Target, a centromere protein J C-terminal domain-containing protein (possibly just one domain of it): MPWPTINVNVDPVALITLIQTLGATVNVDSSTTLPDGSVIDADRTLIKRPDGIIQYEDGRVEYPDGRIIWPDNTVEYPDGRIVWEDGTEQMPDGSIKHPDGLAYDAEGNLVSE

Starting antibody Fv: VH: QVQLQQSGPGLVKPSGTLSLTCAVSGASINDYAVKSWVRQSPGRGLEWIGGIYQGGNTNYSPSLKSRVTMSVDQPKNQFSLHLTSVTAADTAVYYCARSRAGIMYWGQGTLVTVSS VL: DIQLTQSPSSLSVSVGDRVTITCRASQAIESRLAWYQQKPGKAPKLLLYAASILQSGVPSRFSGSGSGTDFTLTISSLQPEDFATYYCQHYLQKYFFGGGTKVEIK

The site spans target strands bearing Trp70, Glu76, Ile82, Trp84 and Ile96, along with loops rich in acidic residues such as Asp86, Asp93 and Glu107. Antibody residues are marked VH or VL and numbered sequentially along each chain. All structures and outcomes here are model predictions, and experiments might show something different. Each design is compared with the reference, the best design so far, which is initially the starting Fv.

## Design 1: VL Gln93

The first mutation puts tyrosine in place of VL Gln93, a CDR-L3 residue that hydrogen bonds to the target backbone at Gly94 and Asp105 and rests against Ile96. Computed binding goes down. The model cannot place the variant reliably, but a bulky ring probably cannot reproduce the amide's hydrogen bonds.

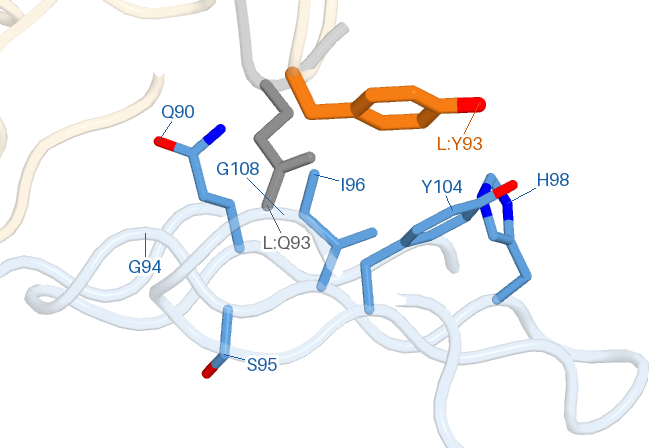
Tyrosine (orange) in place of VL Gln93 (gray), with target residues including Gly94, Ile96 and His98 in blue. These views use one predicted model apiece and draw its polar contacts as dashes; the discussion ignores those that don't recur across predictions.

## Design 2: VH Tyr53

In CDR-H2, proline goes in place of VH Tyr53, which lies against target Asp93 and Gly94. The design ranks far worse. Its contacts are uncertain; proline may cost both the ring's packing and the loop's shape.

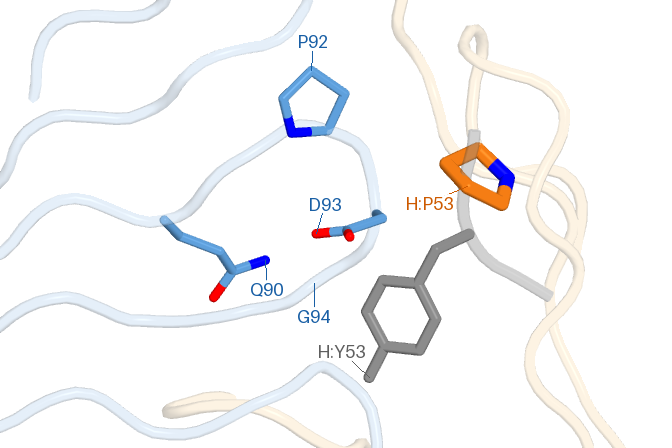
Proline in place of VH Tyr53, with target Pro92, Asp93 and Gly94.

## Design 3: VH Asn59

This design has glutamate in place of VH Asn59, a CDR-H2 residue that hydrogen bonds to the backbone of target Ala106. The result is a predicted loss, with no dependable structure. Glutamate lacks the amide's hydrogen-bond donor, which this contact may need.

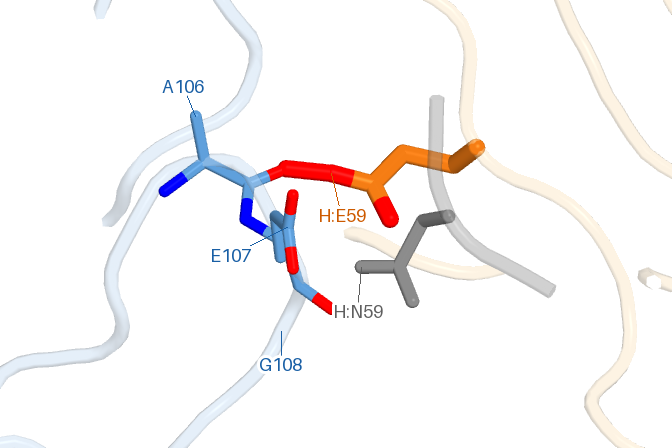
Glutamate in place of VH Asn59, with target Ala106, Glu107 and Gly108.

## Design 4: VH Gln54

Asparagine in place of VH Gln54 shortens a CDR-H2 residue that touches target Pro92 and shares a backbone-to-backbone hydrogen bond with it. The variant is predicted to bind worse, and its placement is unclear. Either residue could make the backbone bond, so reduced reach or altered loop geometry is a plausible cause.

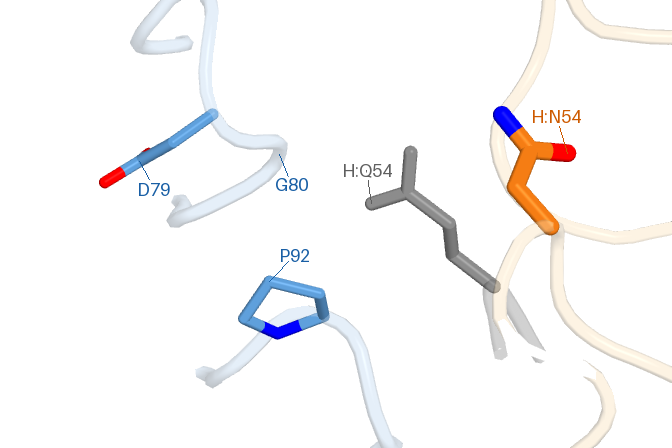
Asparagine in place of VH Gln54, overlaid on the reference pose, with target Asp79, Gly80 and Pro92.

## Design 5: VH Asn59

Lysine in place of VH Asn59 brings a positive charge to the position that bonds to target Ala106. Computed binding drops sharply, and the new contacts are unresolved. Since both charges lose, the fit of a short, neutral amide probably matters more than attraction to nearby target Glu107.

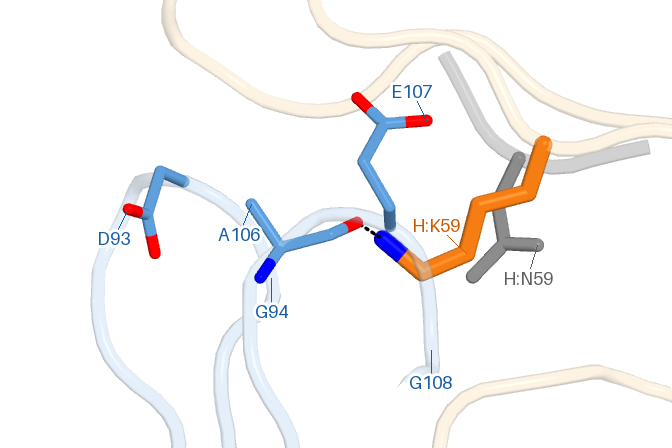
Lysine in place of VH Asn59, with target Asp93, Ala106 and Glu107.

## Design 6: VL Lys94

In CDR-L3, arginine goes in place of VL Lys94, which only grazes target Glu107. The predicted gain is large, and this design becomes the reference.

VL Arg94 hydrogen bonds to the backbone of target Glu107. VL Leu92 also gains packing against target Trp84 and Thr88, while VH Asn59 loses its bond to target Ala106. The charge is unchanged, so the benefit likely comes from arginine's reach and hydrogen-bonding geometry, which may seat the whole loop better.

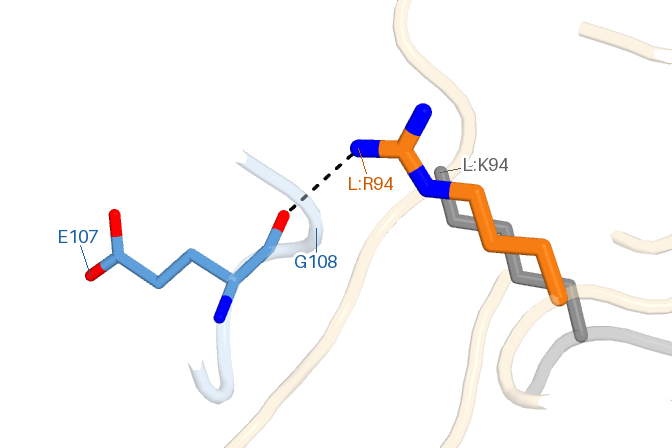
Arginine in place of VL Lys94, with target Glu107 and Gly108.

## Design 7: VL Leu92

Next comes phenylalanine in place of VL Leu92, which now nestles against target Trp84, Thr88 and Ile96. The design ranks far worse than the new reference. No trustworthy pose emerges, but a rigid ring may be too large for a space that suits branched leucine.

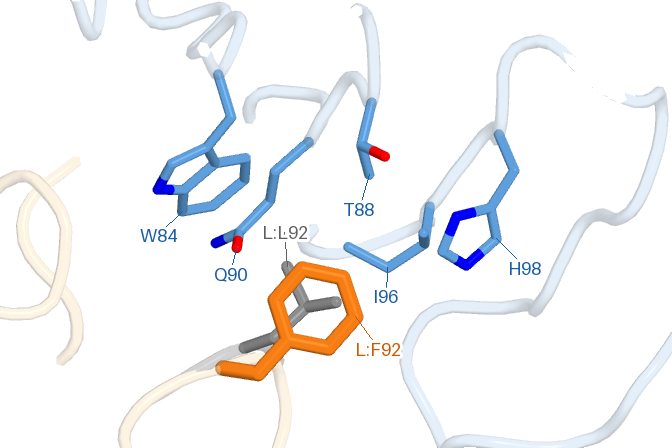
Phenylalanine in place of VL Leu92, with target Trp84, Thr88 and Ile96.

## Design 8: VH Ala101

Glycine in place of VH Ala101 removes a methyl group from CDR-H3. The alanine touches target Trp70 and Glu76, and its backbone hydrogen bonds to the latter. A large predicted loss follows, with the binding geometry left uncertain. Less packing and a floppier loop could both contribute.

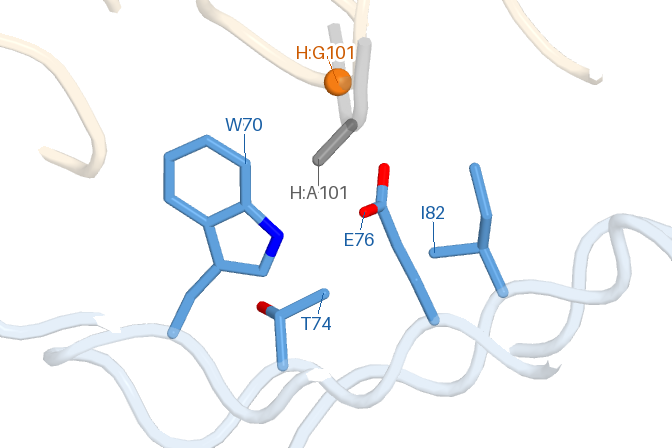
Glycine in place of VH Ala101, overlaid on the reference pose, with target Trp70, Glu76 and Ile82.

## Design 9: VH Gly102

One position along, arginine goes in place of VH Gly102, which has no consistent contact with the target. Computed binding goes up, and this design, which retains VL Arg94, becomes the reference.

VH Arg102 lies against target Trp70, while VH Ala101 gives up its contact with that ring and its backbone bond to target Glu76. VH Arg100 gains a hydrogen bond to the backbone of target Gly80, packs against target Ile82, and is no longer near the like charge of target Arg60. Arginine often pairs well with aromatic rings, so the gain may reflect both the direct contact and a resettled loop.

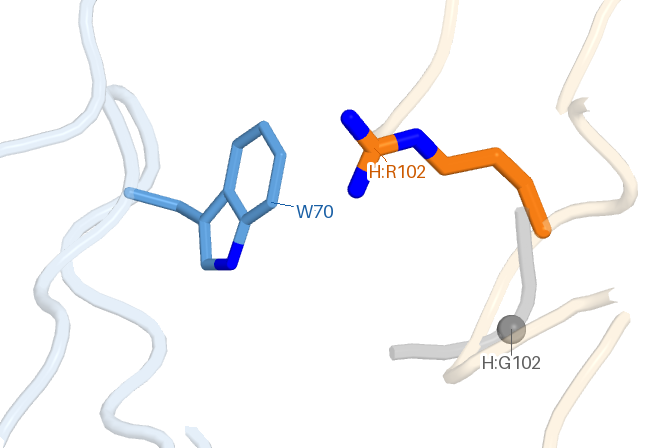
Arginine in place of VH Gly102, with target Trp70.

## Design 10: VH Tyr53

Glutamine in place of VH Tyr53 puts a flexible amide where a ring meets target Asp93 and Gly94. The variant is predicted to bind far worse. The glutamine merely brushes target Asp58, VH Tyr32 loses contact with target Pro92, and VL Arg32 with target Thr88. This suggests that the Fv shifts without the ring.

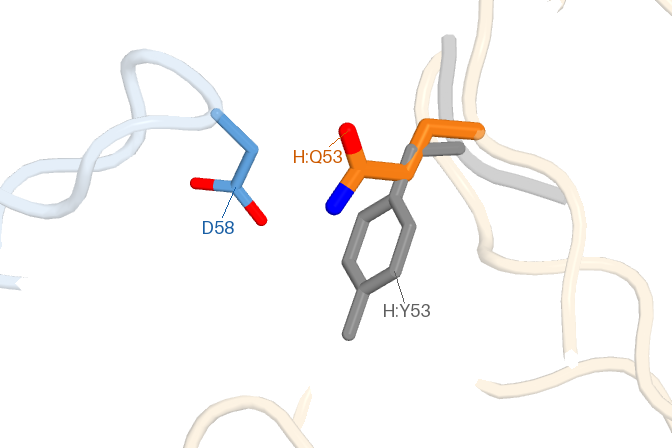
Glutamine in place of VH Tyr53, with the reference binder overlaid on the new pose and target Asp58 shown.

## Design 11: VH Arg100

This design carries leucine in place of VH Arg100, which forms a salt bridge with target Glu76 besides its contacts with target Gly80 and Ile82. It ranks far worse and cannot be positioned with confidence. Leucine offers packing but neither charge nor side-chain hydrogen bonds, which likely explains the loss.

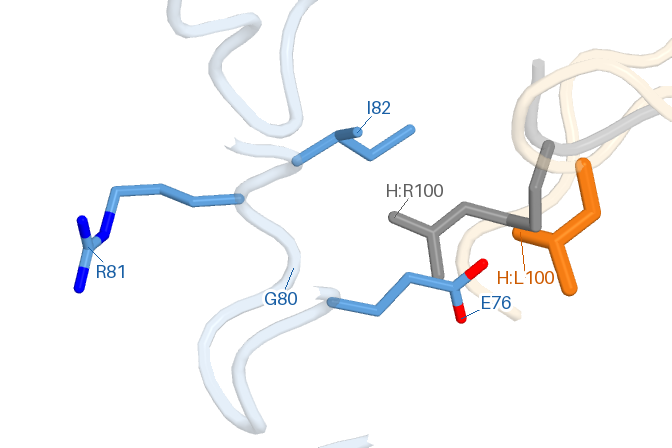
Leucine in place of VH Arg100, overlaid on the reference pose, with target Glu76, Gly80 and Ile82.

## Design 12: VL Arg32

In CDR-L1, asparagine goes in place of VL Arg32, which lies along target Trp84 and Thr88 and forms a salt bridge with target Asp86. Computed binding falls steeply. The new contacts are unknown, but a short, neutral side chain presumably sacrifices both the charge pair and much of the packing.

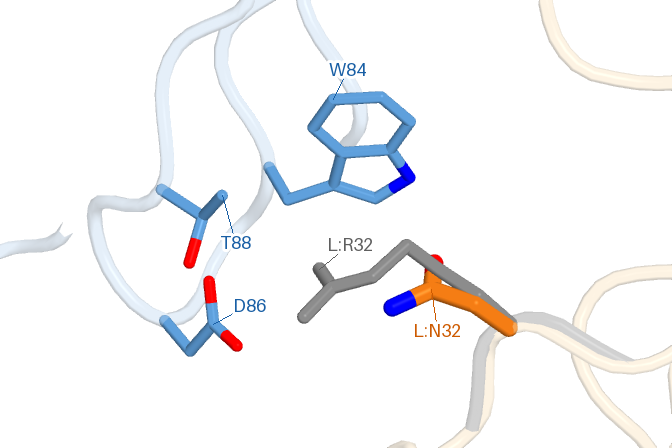
Asparagine in place of VL Arg32, overlaid on the reference pose, with target Trp84, Asp86 and Thr88.

## Design 13: VL Tyr49

Methionine in place of VL Tyr49 changes a framework residue in only faint contact with target Asp58, Trp70 and Pro71. The predicted loss is large.

Methionine does pack against target Trp70 and Pro71, and VH Gln54 regains the packing and backbone bond it initially had with target Pro92. However, VH Arg100 loses its contacts with target Gly80 and Ile82, and VL Ser56 with target Asp58. The tyrosine may therefore matter mainly as a support for neighbouring loops.

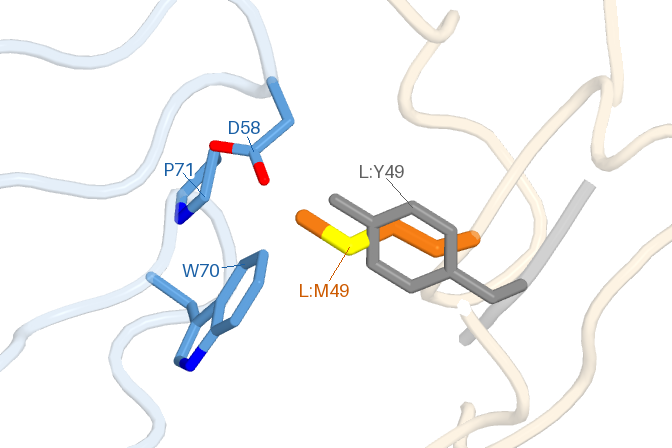
Methionine in place of VL Tyr49, with target Asp58, Trp70 and Pro71.

## Design 14: VH Tyr53

Asparagine in place of VH Tyr53 puts a small polar group at the contact with target Asp93 and Gly94. The design ranks far worse, with no reliable pose. Proline, glutamine and asparagine all lack a broad aromatic face, which is the likeliest shared explanation.

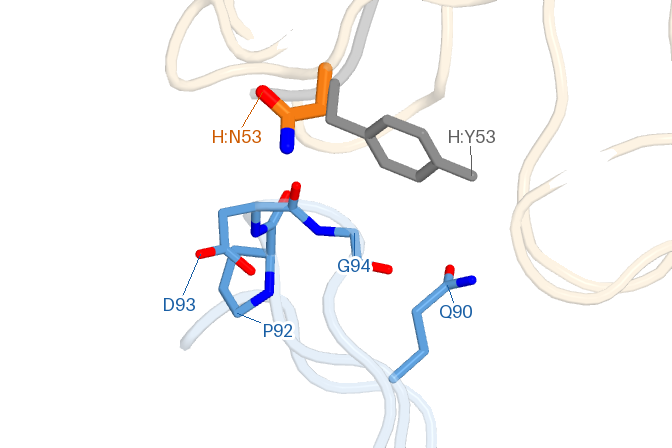
Asparagine in place of VH Tyr53, overlaid on the reference pose, with target Pro92, Asp93 and Gly94.

## Design 15: VH Tyr32

In CDR-H1, leucine goes in place of VH Tyr32, which in the reference touches target Asp79, Gly80 and Pro92. The variant is predicted to bind worse. Leucine keeps only the contact with target Gly80, probably because it cannot span the surface the ring covers.

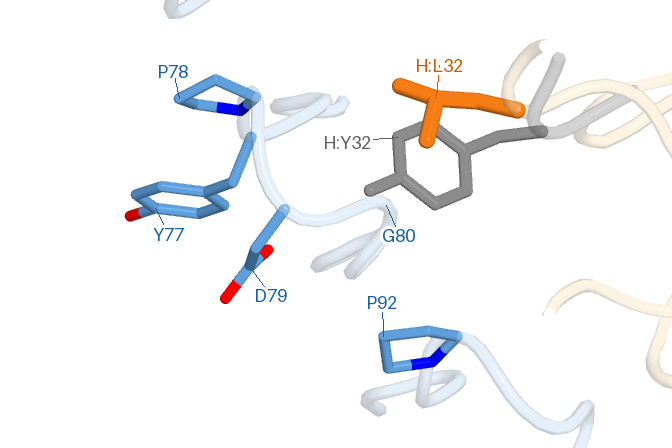
Leucine in place of VH Tyr32, with target Asp79, Gly80 and Pro92.

## The resulting Fv

Design 9 is the best overall, combining arginine in place of VL Lys94 with arginine in place of VH Gly102. It ranks far better than the starting Fv, and its interface is predicted with moderate confidence.

Final sequence: VH: QVQLQQSGPGLVKPSGTLSLTCAVSGASINDYAVKSWVRQSPGRGLEWIGGIYQGGNTNYSPSLKSRVTMSVDQPKNQFSLHLTSVTAADTAVYYCARSRARIMYWGQGTLVTVSS VL: DIQLTQSPSSLSVSVGDRVTITCRASQAIESRLAWYQQKPGKAPKLLLYAASILQSGVPSRFSGSGSGTDFTLTISSLQPEDFATYYCQHYLQRYFFGGGTKVEIK

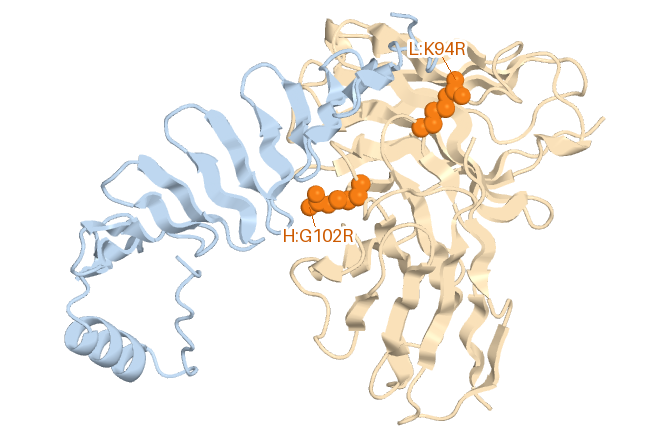
The final complex, with the target pale blue, the binder pale orange, and the mutated side chains VH Arg102 and VL Arg94 as orange spheres.

## What this target wants

The predictions favor arginines that make specific contacts: VH Arg100 and VL Arg32 for salt bridges with target Glu76 and Asp86, VL Arg94 for the backbone of target Glu107, and VH Arg102 for packing against target Trp70. They favor amides at VL Gln93 and VH Asn59, both of which bond to the target backbone in the final model. For packing, they prefer aromatic rings at VH Tyr32 and VH Tyr53, and leucine at VL position 92, against target Trp84, Thr88 and Ile96.

They argue against removing those rings, enlarging VL Leu92 or VL Gln93, trimming VH Gln54 or VH Ala101, and putting either charge at VH position 59, despite the acidic surroundings. They also favor keeping VL Tyr49, whose faint contact with the target seems to understate its role.